The binder covered a patch on a transcriptional regulator from Agrobacterium where loops met short stretches of helix. This surface offered acidic and basic side chains, an accessible tryptophan and the open backbone of a glycine-containing loop. The binder was an antibody Fv, and its VH and VL chains were each numbered sequentially, without an antibody numbering scheme. Every structure described here, and every rise, fall or lack of change in binding, was estimated by computation and not measured.

Target sequence: MNTEELTTVFKMHTVGQTTFTRRMAILMADWFNDTPKGITLKLEAAKLIPEGSWDWFCENGGITVDHIKQVRQERIGGAA

Starting design: VH: EVKLVESGPELKKPGETVKISCKASGFTYTKYYMNWVKQAPGKGLKWMGWIRTDTGRTTYADDFKGRFAFSLETSASTAYLQINNLKNEDTATYFCARFLGRDADDSYWGQGTTLTVSS VL: DIVMTQAPATLSVTPGDRVSLSCRASQSILNYLYWYQQKSHESPRLLLKYVSTLVSGIPSRFSGSGSGSDFTLTINSVEPEDVGMYYCQNSESFRVTFGGGTKLEIK

Predicted structure:
């Protein structure tokens, strides 16, 4: 993906949001066929989210396979 | 043993500045997030933001952008909260805290610094 | 920011009662939900991490349940020492938020 495409999809996923979440990282990773780490670091590099956001996720519980499964299941079922 | 010790109570007037300290001991100071939390008298906990102890990078909650500044003195393993142009609504207890993280089984909180702003 | 809503604001109970405290998030926070107890004139104390995992040293009468955006703290049999404030905390994003708290009182 390029920076313009990344920015467009980021804005689409963050409508009505004031903070970047692990859920958003997972959803964007699925959209781009990337990893939550890969997407988060690209968003940091594009200055769309604060530098150090991935480090924060790592320090505060990470993103596990079970988290990814939960996000995907919530998307299918329409849960919040 | 991990320990966070804050500076003592402060009595201030509107318009003044206060600087509250939080000294850490017993863990690697430069590799975690130090959070600041406000609790007004009779009110709940309100997250103010954090400072990353190895880089000094900060994040502030929206209500605390402006008059509030976090800083570090890494040589003394100490974090600071500075509040400029004090207002009566700044009257509160201020906690420093290391929340649950990768290298901790628990959260760690300072004892709280009581700030009274009164004309 | 993710808004955390706690209910009720105050619980007045008799020792031995089973009580439940509600915490709801404005969106899914997965399992990044923590519960704190704060007694009068003390710092908060972590009770439960990741929704339901009891912190070492916390009595087993405390338990947590829920997922996604709806969470419950349960005290199986309230003791007089449980008087205090209870807060839920969201850590799903780096902008941490707390609920407004539930005050637990003993009659």
């Amino acid at each position: 993906m390029n920076t313009e495409e990344l920015t467009t999809v980021f804005k689409m996923h963050t409508v009505g949001q004031t903070t970047f979440t692990r859920r958003m990282a997972i959803l964007m990773a699925d959209w781009f066929n990337d990893t939550p780490k890969g997407i988060t670091l690209k968003l940091e590099a594009a200055k769309l989210i604060p530098e150090g956001s991935w480090d924060w996720f790592c320090e505060n519980g990470g993103i596990t396979v079970d988290h990814i499964k939960q996000v995907r299941q919530e998307r299918i079922g329409g849960a919040a | 043993e991990v320990k966070l010790v804050e500076s003592g109570p402060e009595l201030k007037k509107p318009g003044e500045t206060v600087k509250i300290s939080c000294k850490a001991s017993g863990f690697t100071y430069t590799k975690y997030y130090m959070n600041w939390v406000k609790q007004a008298p009779g009110k709940g906990l309100k997250w103010m933001g954090w400072i990353r102890t190895d880089t000094g990078r900060t994040t502030y909650a929206d209500d605390f952008k402006g008059r509030f500044a976090f800083s570090l003195e890494t040589s003394a393993s100490t974090a600071y909260l500075q509040i400029n142009n004090l207002k009566n609504e700044d009257t509160a207890t201020y906690f420093c805290a290391r929340f649950l993280g990768r290298d901790a089984d628990d959260s760690y909180w300072g004892q709280g610094t009581t700030l009274t702003v009164s004309s | 920011d993710i808004v955390m809503t706690q209910a009720p604001a105050t619980l007045s109970v008799t020792p031995g009662d089973r009580v439940s405290l509600s915490c709801r998030a404005s969106q899914s926070i997965l399992n990044y939900l923590y519960w704190y107890q704060q007694k009068s004139h003390e710092s908060p104390r972590l009770l439960l991490k990741y929704v339901s995992t009891l912190v070492s040293g916390i009595p087993s009468r405390f338990s947590g349940s829920g997922s996604g955006s709806d969470f419950t703290l349960t005290i199986n049999s309230v003791e007089p020492e449980d008087v205090g404030m209870y807060y839920c905390q969201n850590s799903e994003s780096f902008r941490v938020t707390f609920g407004g708290g539930t005050k637990l009182e003993i009659k």

In the starting model, VH lay against target Glu51, Asp55, Trp56 and Glu59. VL reached from the target segment Gln17 to Arg23 across to the helix bearing His67, Gln70 and Val71. Each mutant was built on, and compared with, the best design so far, called the working design. Below, binder residues carry a VH or VL label, and unlabelled residues belong to the target.

The mutant VL Tyr32→Lys, in CDR-L1, was a poorer predicted binder. The tyrosine had packed against Arg22, Gly61 and His67, and had hydrogen bonded to Arg22, His67 and the Gly62 backbone. Lysine still touched Arg22 and bonded to the Gly61 backbone, but it lost His67 and brought a positive charge close to the arginine. Repulsion and the missing ring probably outweighed a new salt bridge between VL Glu92 and Arg22.

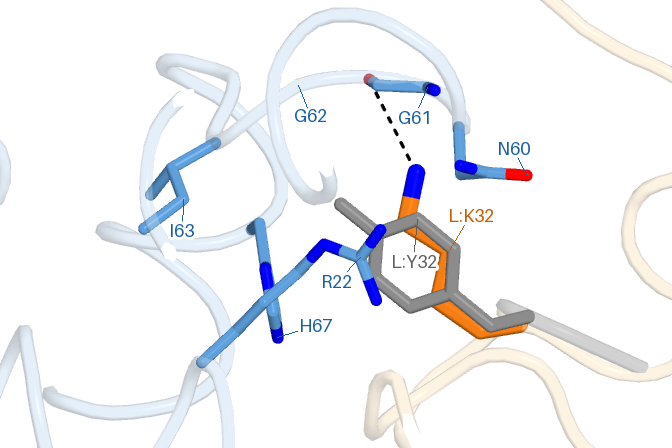
VL Tyr32→Lys is shown near Arg22, Gly61 and His67, with the old side chain gray, the new one orange and target residues blue. Only one of the repeated predictions is pictured each time, with dashes for its possible hydrogen bonds; only those that persist from model to model count as bonds in the text.

With VH Tyr33→Asp and VL Ser93→Gln together, computed binding went down sharply. VH Tyr33, in CDR-H1, had packed on Trp56 and Glu59 and hydrogen bonded to Asp55 and the Trp56 backbone, while VL Ser93, in CDR-L3, had bonded to Thr19 and rested against Thr19 and Thr21. The mutant could not be placed reliably on the target. An aspartate beside Asp55 and Glu59 was a plausible liability, although the two mutations could not be judged separately.

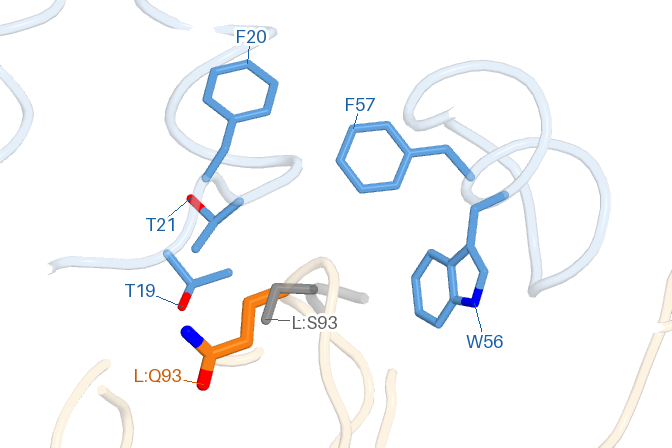
VL Ser93→Gln is shown with Thr19, Phe20 and Thr21.

Predicted affinity was lower for VH Arg102→Val combined with VL Tyr50→Gln. The CDR-H3 arginine had held Glu59 through packing, a salt bridge and a bond between backbones, and valine kept only the packing. In CDR-L2, glutamine replaced ring contact on Gly61 with a hydrogen bond to its backbone. VH Arg52 switched its salt bridge from Asp55 to Glu59, VH Tyr33 lost Asp55, and VH Arg57 stopped packing on Glu51. Either mutation could have caused the decline.

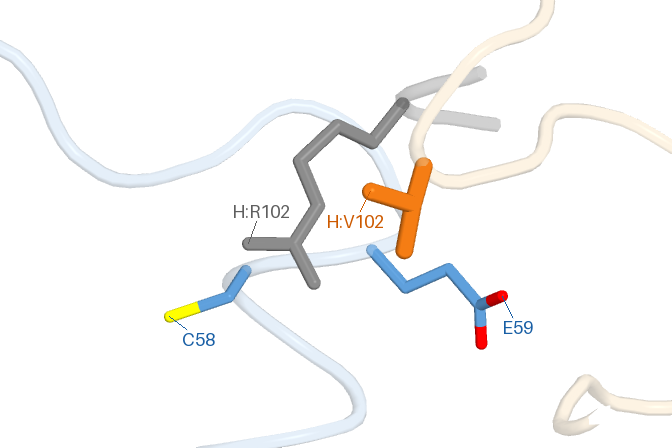
VH Arg102→Val is shown beside Cys58 and Glu59.

VH Lys31→Arg, in CDR-H1, left computed binding essentially unchanged. The lysine had only grazed Glu59, and the arginine made no lasting contact, so this exchange of positive side chains apparently lay too far out to matter. The starting design was retained.

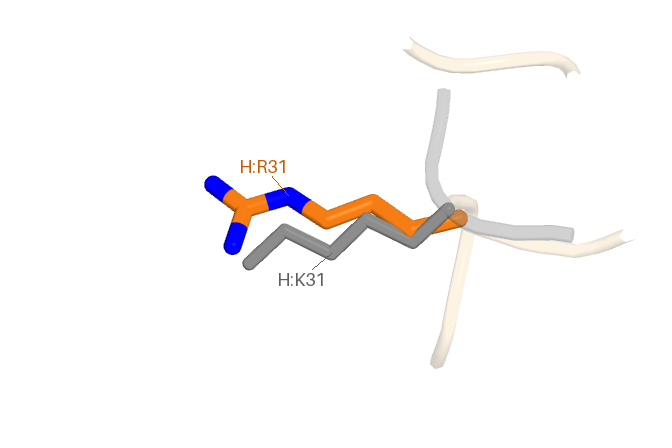
VH Lys31→Arg is shown with no target residue near enough to draw.

VL Val96→Ala, in CDR-L3, was computed to be unfavorable. Valine had just brushed Trp56, and alanine no longer reached it. VH Tyr33 and VH Arg52 also lost Asp55, while VL Glu92 exchanged a backbone bond to Arg22 for a salt bridge. The valine may have supported neighboring side chains, since its own slight contact hardly explained the result.

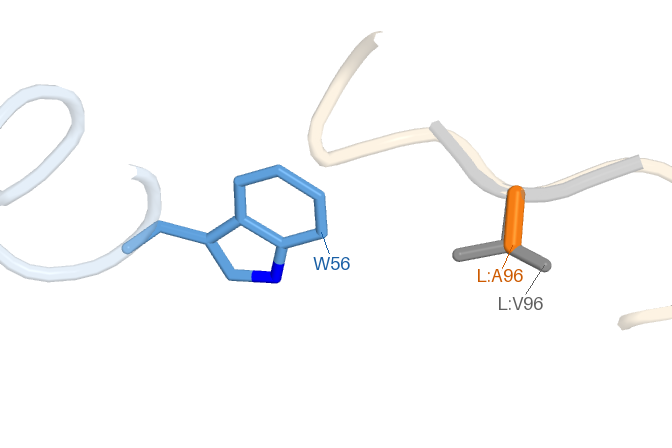
VL Val96→Ala is shown next to Trp56.

VH Tyr33→Leu gave a much poorer predicted binder, with no dependable binding geometry. Leucine is hydrophobic, but it has neither the flat ring that had lain on Trp56 and Glu59 nor a hydroxyl for hydrogen bonding. Hydrophobicity alone seemed insufficient here.

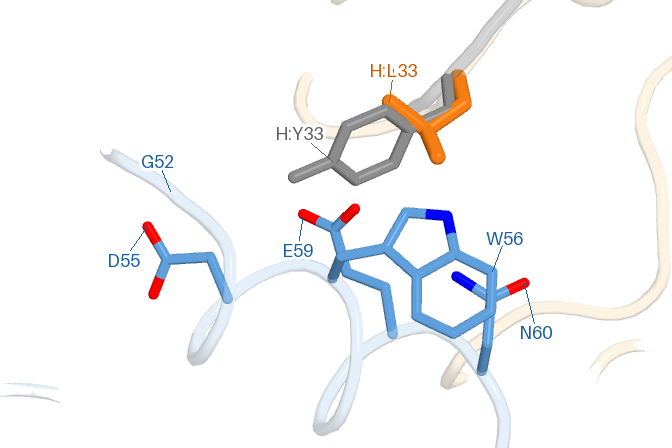
VH Tyr33→Leu is shown with Asp55, Trp56 and Glu59.

Computed binding also went down with VH Tyr33→Val, though less steeply. Again the model settled on no trustworthy arrangement, and the short, branched side chain presumably could not replace the tyrosine's reach or polar tip. The contacts offered no explanation for why valine fared better than leucine.

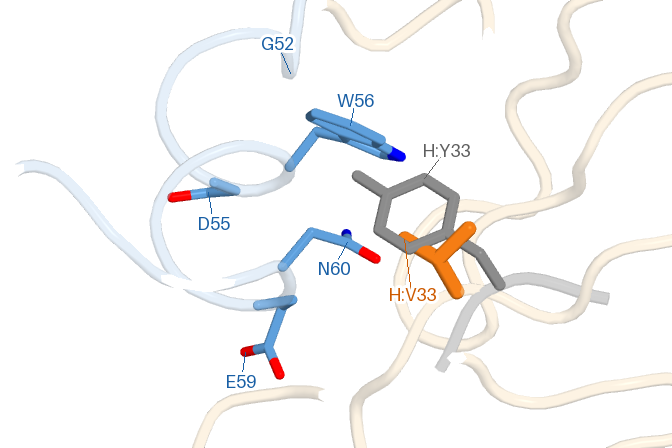
VH Tyr33→Val is shown among Asp55, Trp56 and Glu59.

For VH Tyr33→Ala with VH Leu100→Asp, predicted affinity was far lower, and the position of the Fv became uncertain. Alanine removed the ring, while aspartate put a negative charge where the CDR-H3 leucine had lightly touched Glu59 and Asn60. Both could have contributed, although the single mutants had already shown that losing the tyrosine could be costly by itself.

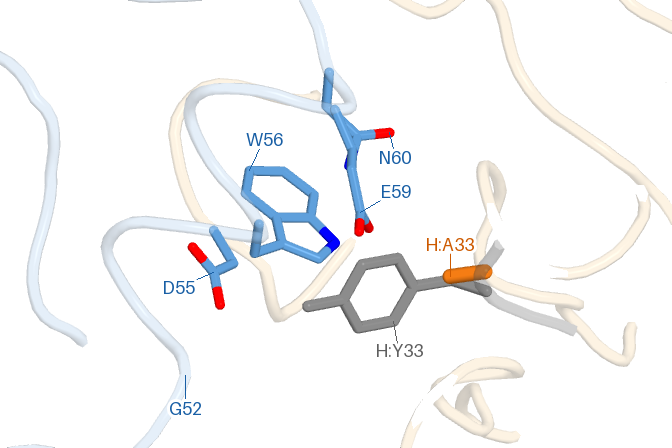
VH Tyr33→Ala is shown facing Asp55, Trp56 and Glu59.

The charge reversal VL Glu92→Arg, in CDR-L3, was computed to be strongly unfavorable. Glutamate had packed on Thr21 and Arg22, bonded to Arg22 through its own backbone, and accepted hydrogen bonds from the backbone of Arg22 and Arg23. No reliable complex emerged for the mutant. Arginine cannot accept those bonds with its side chain, and it would probably have been repelled by the target's arginines. The starting design remained the working design.

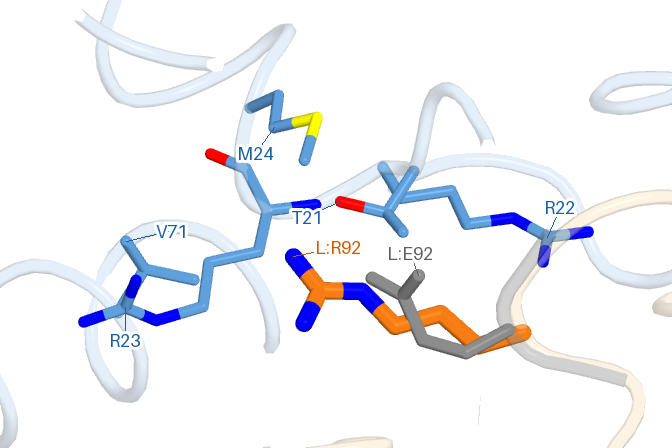
VL Glu92→Arg, laid onto the earlier design's pose, is shown with Thr21, Arg22 and Arg23.

With VL Phe94→Met, in CDR-L3, computed binding went up. Phenylalanine had packed on Pro50 and Trp56, whereas methionine packed on Ser53 and Trp56, perhaps because a flexible chain fitted more easily beside the tryptophan. The gain came even though VH Tyr33 and VH Arg52 let go of Asp55 and VL Glu92 lost its backbone-to-backbone bond with Arg22, which suggested that these contacts were dispensable. This mutant became the working design.

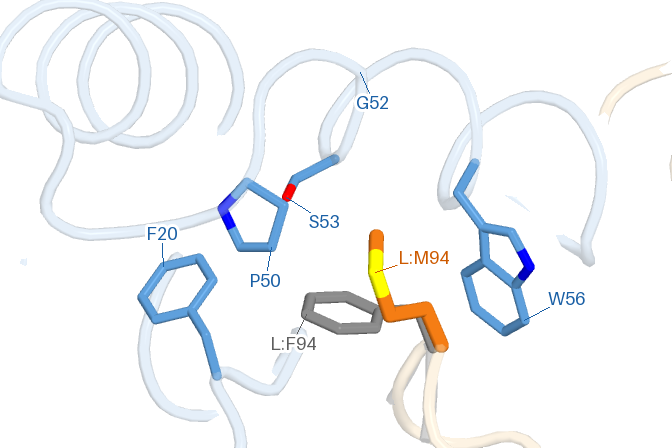
VL Phe94→Met is shown with Pro50, Ser53 and Trp56.

Adding VH Gly101→Ser and VL Val55→Ile produced a better predicted binder. In CDR-H3, glycine had skimmed Glu59, and serine lightly touched Asn60 as well. The CDR-L2 position made no persistent target contact with either side chain. Serine might have restrained its loop, but the contacts did little to explain the gain, and neither mutation was tested alone. Both were carried forward.

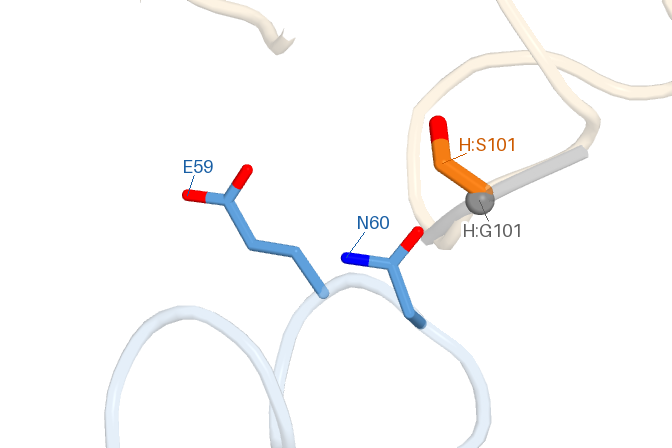
VH Gly101→Ser is shown near Glu59 and Asn60.

VH Leu100→Val with VL Arg95→Asn made no appreciable difference to predicted affinity. Valine grazed Asn60 as leucine had, and asparagine in CDR-L3 packed on Thr19 as arginine had, although VL Ser93 no longer packed there. Neither long side chain appeared essential, and the pair was not adopted.

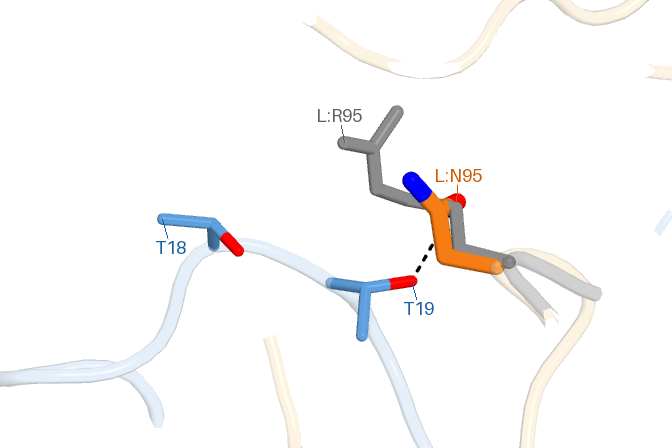
VL Arg95→Asn is shown beside Thr18 and Thr19.

Computed binding went down when VL Gln27→His was paired with VL Ser93→Trp. The CDR-L1 histidine kept the hydrogen bond to Gln17 and added packing. Tryptophan gave up the serine's bond to Thr19 and its contact with Thr21, spreading over Thr18, Thr19, Phe20, Ile49 and Pro50. Other VL residues gained contacts with Arg22, Arg23 and Trp56, but VH Arg57 lost Glu51 and VL Ser28 lost Glu74. The bulky ring may have shifted the Fv, though its effect was not isolated. A wider spread of contacts did not guarantee a better design.

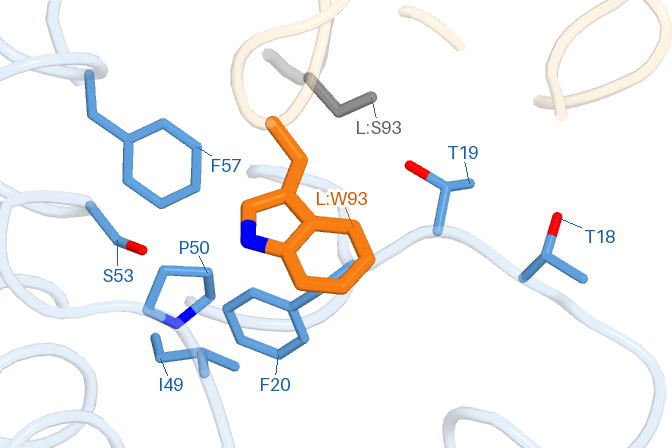
VL Ser93→Trp is shown against Thr19, Phe20, Ile49 and Pro50.

Predicted affinity was higher with VL Tyr32→Phe. The ring still packed on Arg22, Gly61 and His67, while the hydrogen bonds made by the tyrosine disappeared. Taken with the lysine mutant, this suggested that the site valued an uncharged ring, and that the hydroxyl's bonds had not repaid the cost of removing it from water. The phenylalanine joined the working design.

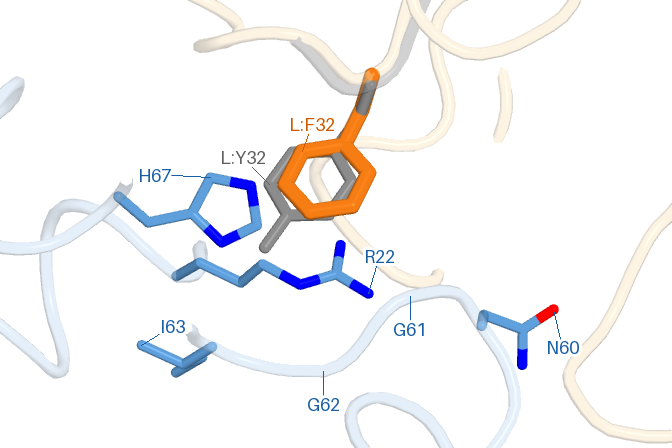
VL Tyr32→Phe is shown with Arg22, Gly61 and His67.

VH Arg52→Asp, in CDR-H2, was computed to be roughly neutral. The arginine, by then paired with Glu59, gave way to a residue with no stable target contact, and VH Asp103 came close to the like-charged Glu59. The lost salt bridge seemed to be worth little, possibly because VH Arg102 already engaged the same glutamate.

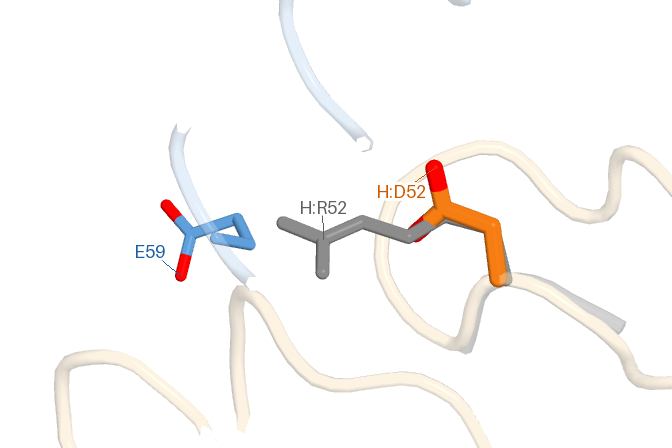
VH Arg52→Asp is shown with Glu59.

Computed binding held about level for VH Arg52→Lys with VL Ser91→Ala. Lysine preserved the salt bridge to Glu59. The CDR-L3 residue bonded to Arg22 through its backbone, which alanine could do as well as serine. The working design stayed as it was.

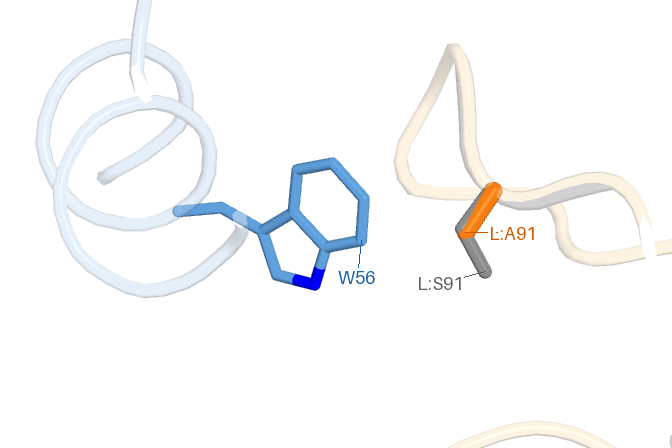
VL Ser91→Ala is shown near Trp56.

VL Asn31→Tyr, in CDR-L1, made a far poorer predicted binder. Asparagine had hydrogen bonded to His67, whereas tyrosine lost that bond and packed on Gln70. The position probably suited a compact polar group, although the changed contacts only partly accounted for so large a drop.

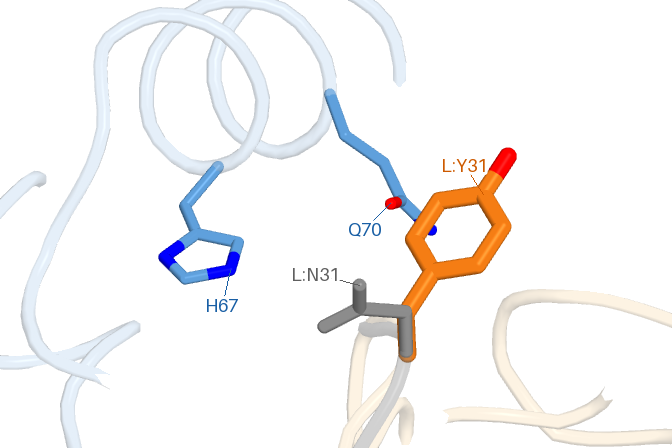
VL Asn31→Tyr is shown beside His67 and Gln70.

For VL Leu30→Ala, also in CDR-L1, predicted affinity was lower. Leucine had packed along the helix at His67, Gln70 and Val71, while alanine only brushed the first two, and VL Asn31 lost its bond to His67. New polar contacts, from VL Ser67 to Gln70 and from VL Glu92 to Arg22, apparently could not make up for the lost packing. The leucine was kept.

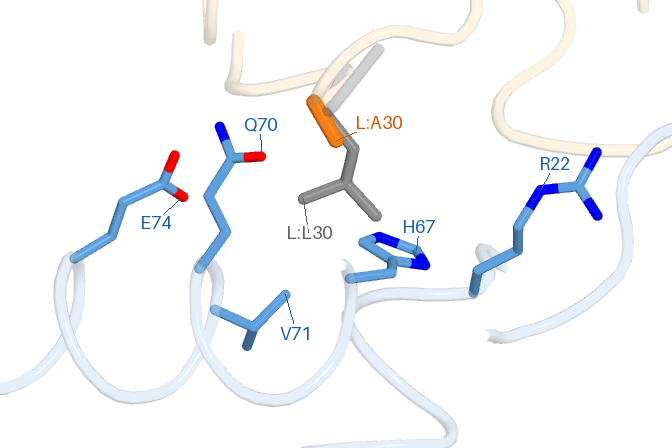
VL Leu30→Ala is shown against His67, Gln70 and Val71.

The best design overall therefore carried VH Gly101→Ser, VL Tyr32→Phe, VL Val55→Ile and VL Phe94→Met. It was a far better predicted binder than the starting design, and its interface was modelled with confidence.

Final design: VH: EVKLVESGPELKKPGETVKISCKASGFTYTKYYMNWVKQAPGKGLKWMGWIRTDTGRTTYADDFKGRFAFSLETSASTAYLQINNLKNEDTATYFCARFLSRDADDSYWGQGTTLTVSS VL: DIVMTQAPATLSVTPGDRVSLSCRASQSILNFLYWYQQKSHESPRLLLKYVSTLISGIPSRFSGSGSGSDFTLTINSVEPEDVGMYYCQNSESMRVTFGGGTKLEIK

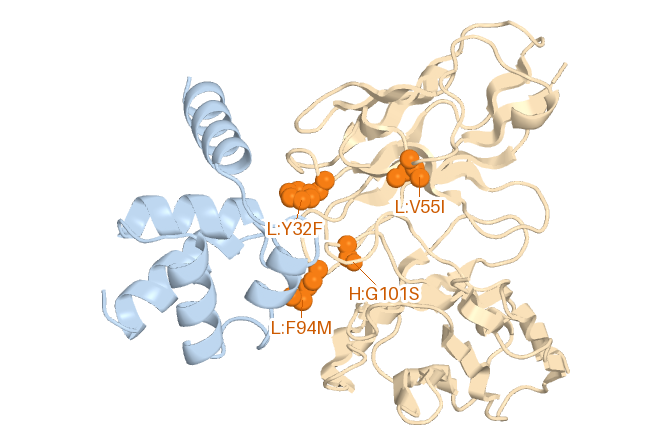
The whole final complex is shown with the target pale blue, the binder pale orange and the side chains that differ from the start as orange spheres.

Against this target, the predictions favored close packing around Trp56, with tyrosine at VH 33, methionine over phenylalanine at VL 94 and valine over alanine at VL 96. Around Arg22 they favored glutamate at VL 92, to accept bonds from the target backbone, and a plain aromatic ring at VL 32. Along the His67 helix they preferred the nonpolar bulk of leucine at VL 30 and the small, hydrogen-bonding asparagine at VL 31. Arginine at VH 102 and serine at VL 93 also looked worth keeping, though they were changed only in double mutants, while VH 31 and VH 52 tolerated substitution. The changes to avoid, by these predictions, were replacing the VH 33 ring, putting positive charge beside Arg22, introducing a large ring at VL 31 and trimming the side chains that packed on the target.